# Mutational analysis of an antibody Fv against a DUF3253 protein

The target is a bacterial DUF3253 domain-containing protein.

Target sequence: MTVAARETALALLASRSPDATVCPSEVARAIAPKEAWRDAMPLVHAAIDGLVEEGQVRLSWKGRPLAVRDGPYRIGRATPPS

Starting Fv, with the heavy (H:) and light (L:) chains each numbered sequentially: VH: QVQLQESGPGLVAPSQSLSITCTVSGFSLTDLGVNWVRQPPGKGLEWLGMIYIEGDTSYNSALKSRLSISKDNSKSQVFLKMNSLHTDDTARYYCARVGAGGLDYWGQGTTLTVSS VL: DIVLTQSPASLSASVGETVTITCRASGNINNYLAWYQQKQGKSPQLLVYYASILADGVPSRFSGSGSGTQYSLKINSLQPDDFGSYYCQHGYGSPLTFGGGTKLEIK

All structures and effects on binding described here are computational predictions, presumably reasonable but not measured.

## 1. H:G33N and H:Y52F

The backbone of H:G33 hydrogen-bonds to target S15, and H:Y52 lies against target S15 through P18. The predicted affinity of the H:G33N, H:Y52F mutant falls far below that of the starting design, which remains the reference, meaning the best design so far. No reliable pose emerges. Crowding by asparagine or loss of the tyrosine hydroxyl could be responsible.

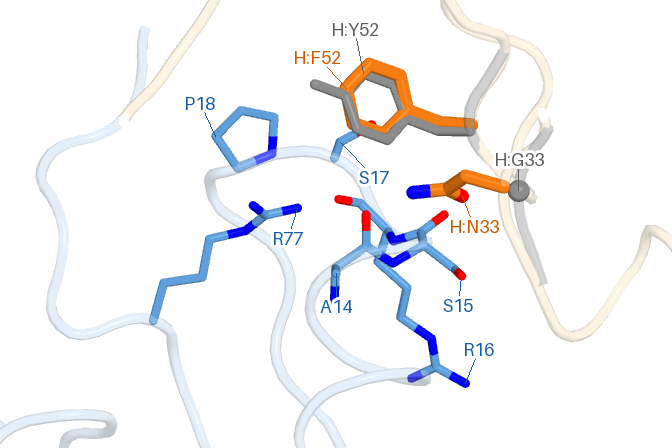
H:G33N and H:Y52F overlaid on the reference pose near target S15 through P18, with old side chains gray, new ones orange and target residues blue. Dashes in these pictures mark polar contacts in a single prediction; the text goes by what most predictions agree on, which may be fewer bonds.

## 2. H:V98Y and L:I53S

H:V98 rests on target A14, while L:I53 grazes target R6. When introduced together, H:V98Y and L:I53S severely impair predicted binding. The complex cannot be modelled confidently. Tyrosine may be too large for the space beside target A14, although neither mutation is tested alone.

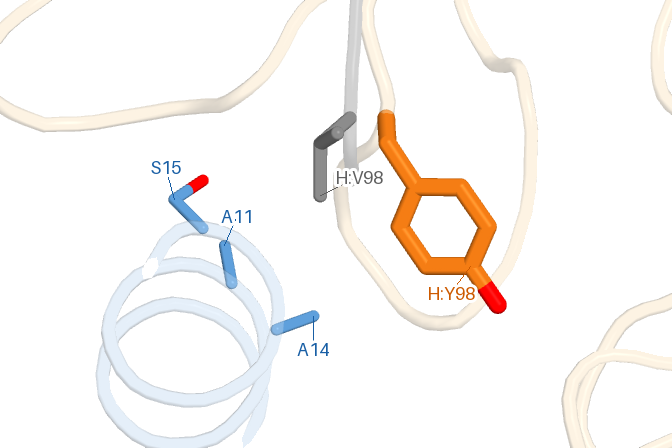
H:V98Y overlaid on the reference pose near target A11, A14 and S15.

## 3. L:Y32N

L:Y32, in CDR-L1, hydrogen-bonds to the backbone of target Q56. L:Y32N is expected to raise affinity, and this mutant becomes the reference. The asparagine makes no consistent contact, but L:Y49 now packs against target E7, and L:Y92 leaves target T79 to contact target L10 and bond to its backbone. Removing the ring may let neighbouring residues settle more favourably.

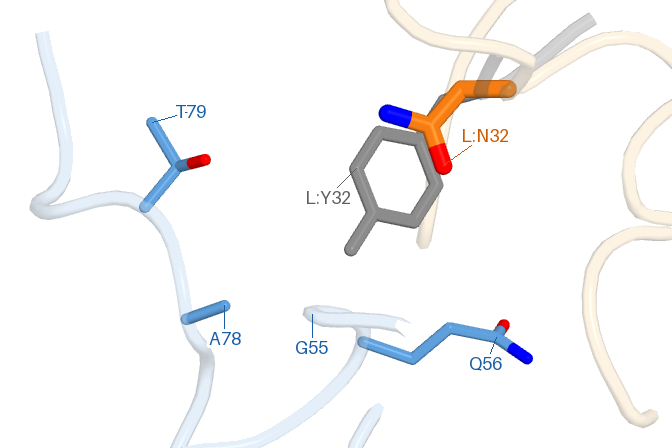
L:Y32N near target G55, Q56 and T79.

## 4. H:D31T and L:Y50L

H:D31 skims target L12 and S15, while L:Y50 contacts target Q56 and hydrogen-bonds to the backbone of target E54. In a word, the prediction for H:D31T with L:Y50L is better, and both enter the reference.

Leucine gives up the hydrogen bond but keeps the Q56 contact. L:N30 gains hydrogen bonds to target G55 and Q56, while H:L32 loses its packing against target L12. The smaller side chain plausibly lets CDR-L1 approach the target loop, though the threonine may also contribute.

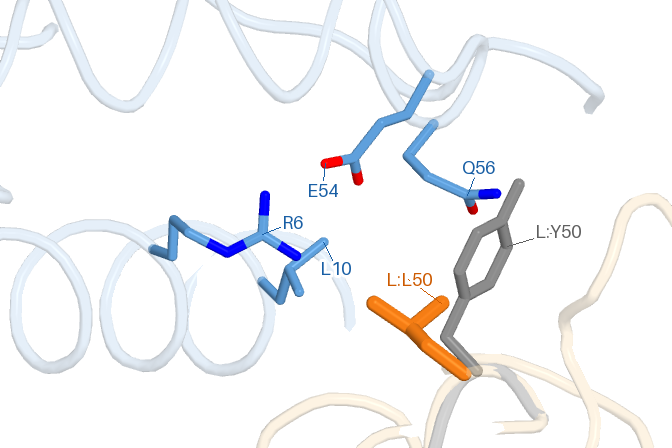
L:Y50L near target L10, E54 and Q56.

## 5. L:N32L

L:N32 has only marginal contact with target Q56. L:N32L weakens modelled binding and is discarded. Leucine does pack against Q56, so added contact is not sufficient. A polar amide may suit this glutamine neighbour better than a hydrocarbon does.

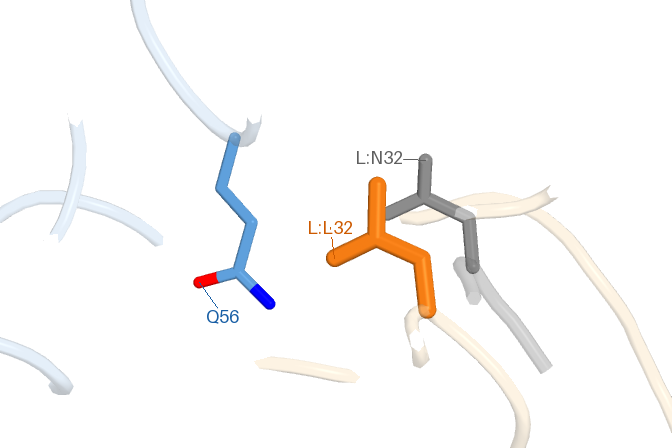
L:N32L beside target Q56.

## 6. H:G99S and L:N32S

H:G99 lightly touches target A11 and A14, as L:N32 does target Q56. The computed affinity conferred by H:G99S with L:N32S trails the reference by a wide margin.

Both serines keep those faint contacts. Elsewhere, H:D56 trades its hydrogen bond to target S17 for packing, H:A100 replaces H:L32 against target A11, and L:L50 reaches target L10. Losing glycine's flexibility might strain CDR-H3, but the contacts do not clearly explain so large a decline.

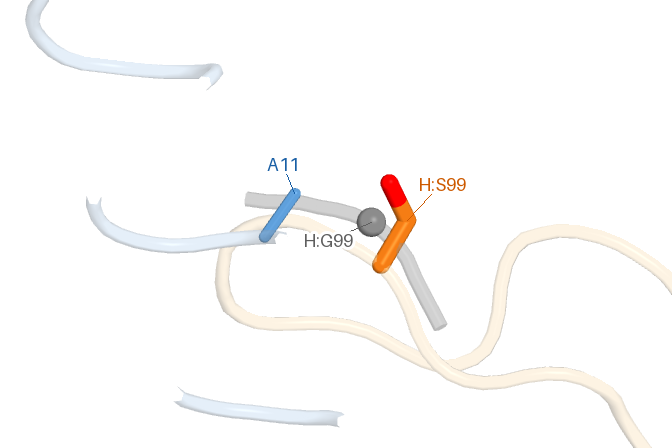
H:G99S beside target A11.

## 7. H:Y52T

The H:Y52 ring, in CDR-H2, spans target S15 through P18. Introduced alone, H:Y52T greatly impairs predicted binding. No dependable pose is found, suggesting that a short, branched side chain cannot replace the broad aromatic surface supporting this loop.

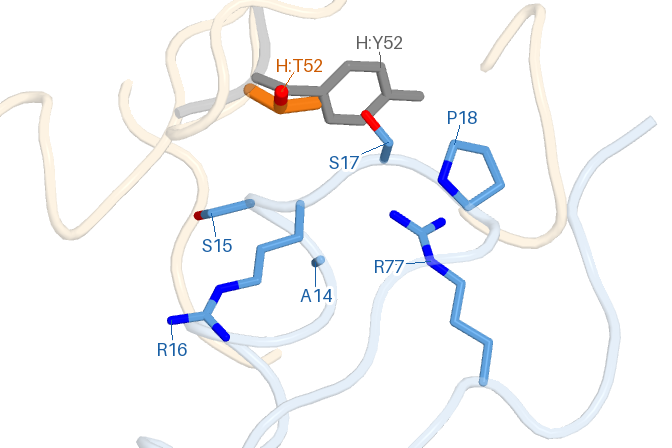
H:Y52T overlaid on the reference pose near target S15 through P18.

## 8. H:Y52T and L:G93W

H:Y52T again removes the ring lying against target S15 through P18, now with L:G93W at a glycine that grazes target A14 and R77. The pair is expected to lower affinity sharply. Tryptophan contacts target R77, P80 and P81, but threonine reaches only target S15 and R16. The new packing apparently cannot compensate for reduced coverage of the loop.

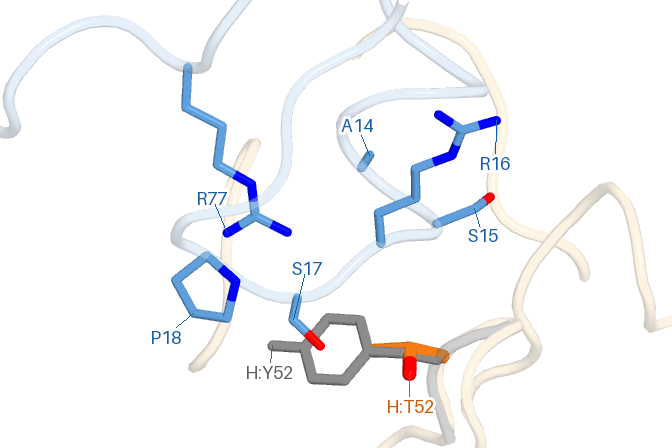
H:Y52T near target A14 through P18 and R77.

## 9. L:I53N and L:Y92V

L:I53 scarcely reaches target R6, while L:Y92 packs against target A14 and R77 and makes a backbone hydrogen bond to the latter. The predicted verdict on L:I53N with L:Y92V is better, and this mutant becomes the reference.

Asparagine remains peripheral, and valine retains only the A14 contact. A compact hydrophobic group may suit that small alanine, but the contacts neither explain the gain nor assign it to one mutation.

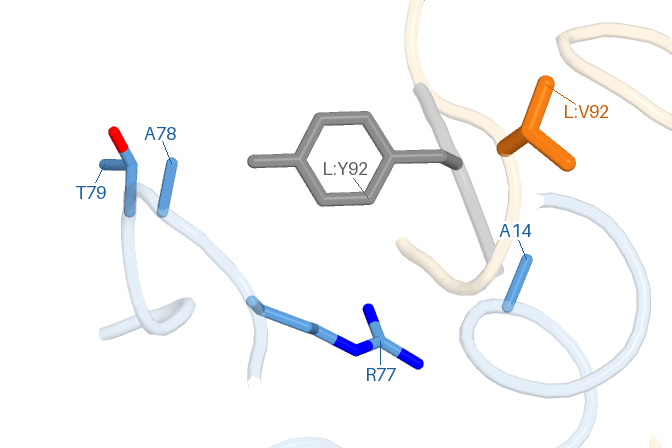
L:Y92V near target A14 and R77.

## 10. H:E54T

H:E54 lies against target R16 and S17, hydrogen-bonding to both the backbone and side chain of S17. H:E54T markedly weakens predicted binding. The mutant cannot be placed with confidence. Threonine probably lacks the reach and paired acceptor oxygens that let glutamate hold the serine.

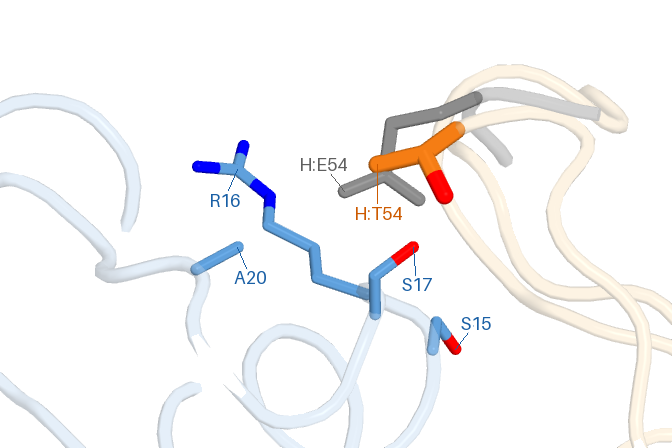
H:E54T overlaid on the reference pose near target R16 and S17.

## 11. H:Y52H and H:I53Y

H:Y52 covers target S15 through P18, while H:I53 contacts target S15 and R16 and shares a backbone-to-backbone hydrogen bond with S15. The modelled affinity conferred by H:Y52H with H:I53Y lags far behind the reference. The binding geometry becomes uncertain. A smaller, more polar ring next to a bulkier neighbour may spoil the fit of CDR-H2.

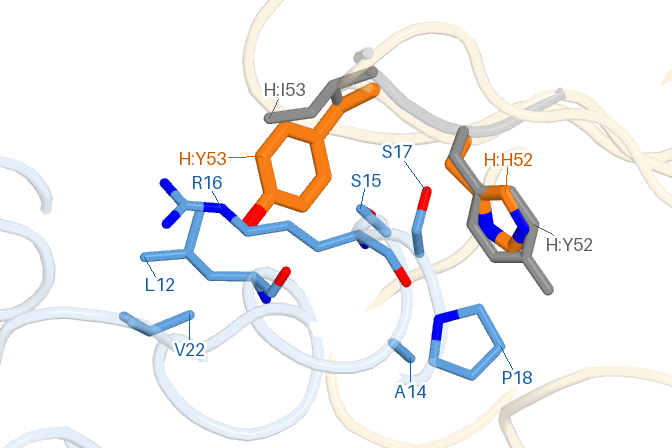
H:Y52H and H:I53Y overlaid on the reference pose near target S15 through P18.

## 12. H:L32V and L:G93W

H:L32 sits against target A11, and the L:G93 backbone hydrogen-bonds to target R77. When introduced together, H:L32V and L:G93W impair computed binding.

Valine loses A11 and only brushes target S15, while tryptophan exchanges the hydrogen bond for packing against target L13, A14 and R77. H:A100 also loses target L10, and L:N32 loses a hydrogen bond that it makes to target Q56 in the current reference. These losses seem to outweigh the added surface.

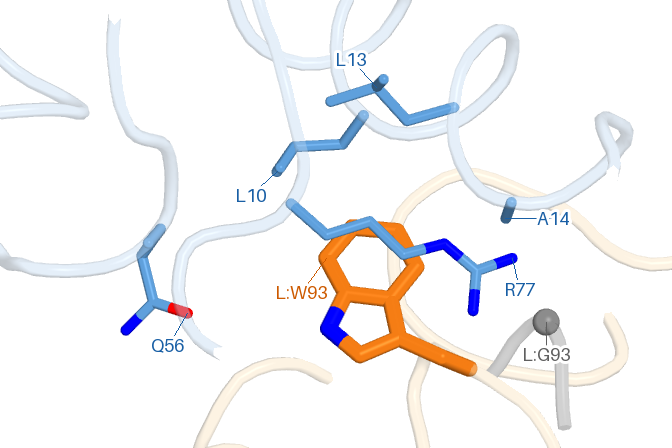
L:G93W near target L13, A14 and R77.

## 13. H:L32D

H:L32D puts a carboxylate where leucine meets target A11. It is expected to lower affinity substantially. Aspartate finds no stable contact and the pose shifts, separating H:A100 from target L10 and breaking the bond between L:N32 and target Q56. A charged group is probably poorly accommodated against this nonpolar patch of helix.

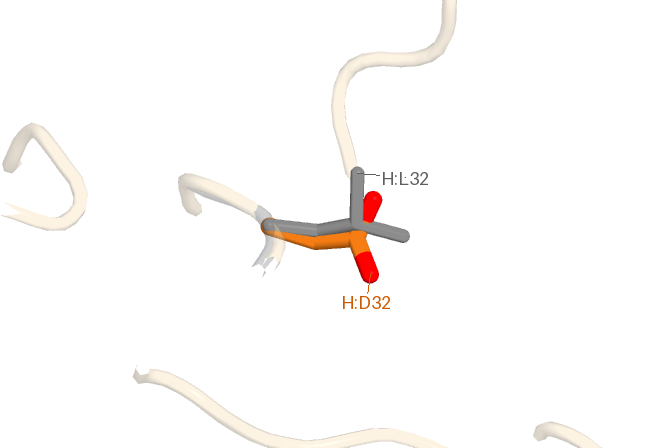
H:L32D, with the reference binder overlaid on the new pose.

## 14. H:D56F and L:L50I

H:D56 hydrogen-bonds to target S17, and L:L50 rests against target Q56. In short, the prediction for H:D56F with L:L50I is much worse. No trustworthy pose results. Phenylalanine cannot supply the hydrogen bond, and isoleucine branches closer to the backbone than leucine, so either could contribute.

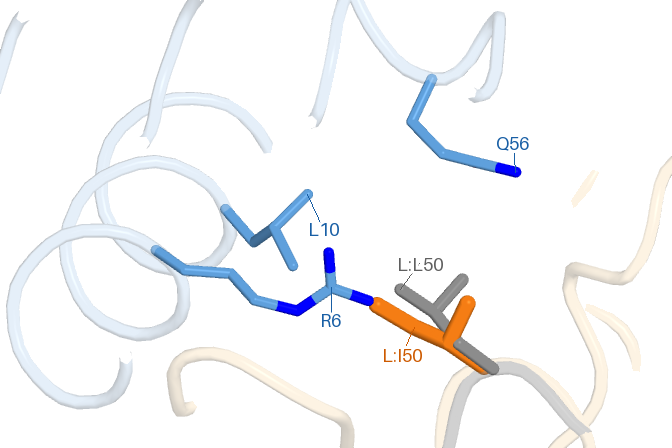
L:L50I overlaid on the reference pose near target R6, L10 and Q56.

## 15. L:L50Y

L:L50Y restores the original tyrosine where leucine contacts target Q56. The reversion weakens predicted binding. Tyrosine packs against target L10 and Q56, but L:N30 loses its hydrogen bonds to target G55 and Q56, and L:N32 its bond to Q56. This isolated change supports the inference from mutant 4 that leucine leaves room for CDR-L1 to engage.

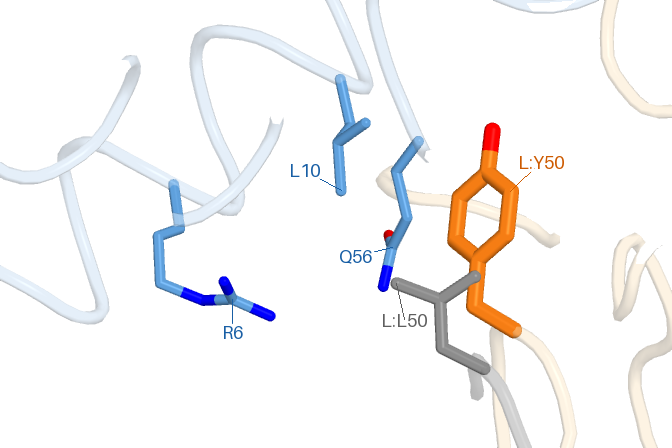
L:L50Y near target R6, L10 and Q56.

## 16. H:T31D and H:I53L

H:T31 skims target L12 and S15, while H:I53 contacts target S15 and R16 and bonds to the S15 backbone. The predicted affinity conferred by H:T31D with H:I53L falls far short of the reference. Both positions keep their contacts, which therefore do not explain the result. The restored charge or altered branching may matter.

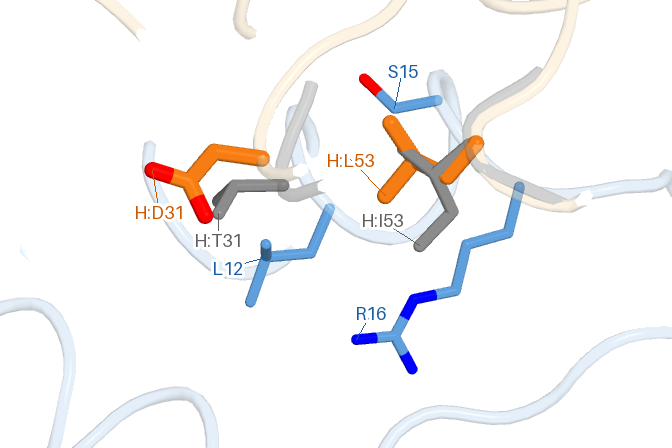
H:T31D and H:I53L near target L12, S15 and R16.

## 17. H:E54D and L:L50Y

H:E54 contacts target R16 and hydrogen-bonds to target S17, while L:L50 meets target Q56. Introduced together, H:E54D and L:L50Y impair modelled binding.

Aspartate hardly reaches S17, and tyrosine packs against target L10 instead of Q56. H:Y52 loses target P18, L:V92 loses target A14, and L:N32 loses its Q56 bond. Aspartate appears too short, but its cost is uncertain because L:L50Y is unfavourable alone.

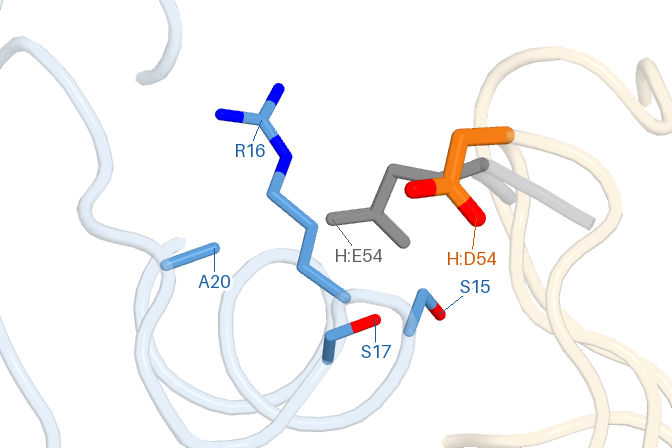
H:E54D near target R16 and S17.

## The resulting design and the target's preferences

The best design is mutant 9, carrying H:D31T, L:Y32N, L:Y50L, L:I53N and L:Y92V. It is predicted to bind far better than the starting Fv, with a confidently modelled interface.

Final sequence: VH: QVQLQESGPGLVAPSQSLSITCTVSGFSLTTLGVNWVRQPPGKGLEWLGMIYIEGDTSYNSALKSRLSISKDNSKSQVFLKMNSLHTDDTARYYCARVGAGGLDYWGQGTTLTVSS VL: DIVLTQSPASLSASVGETVTITCRASGNINNNLAWYQQKQGKSPQLLVYLASNLADGVPSRFSGSGSGTQYSLKINSLQPDDFGSYYCQHGVGSPLTFGGGTKLEIK

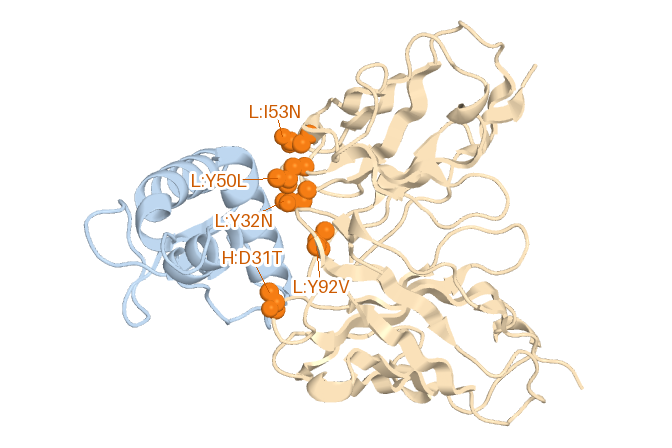
The final complex, with the target pale blue, the binder pale orange and side chains that differ from the start as orange spheres.

The predictions favour preserving the heavy chain's hold on target S15 through P18: a broad aromatic ring at H:Y52, a long hydrogen-bond acceptor at H:E54, and backbone bonds from H:G33 and H:I53, with H:D56 as another partner for target S17. Along the adjoining helix, they favour modestly sized nonpolar residues, with H:L32 on target A11, H:V98 and L:V92 on target A14, and H:A100 on target E7 and L10. Several of these preferences rest only on paired mutations or modelled contacts.

Near target G55 and Q56, they favour leucine at L:50 and asparagine at L:32 over tyrosines, a combination in which L:N30 and L:N32 both form hydrogen bonds. L:Y49 and the L:G93 backbone add bonds to target E7 and R77, respectively. The predictions argue against shortening the CDR-H2 contact residues, placing an acidic group against target A11, and adding bulk that gains packing at the expense of hydrogen bonds.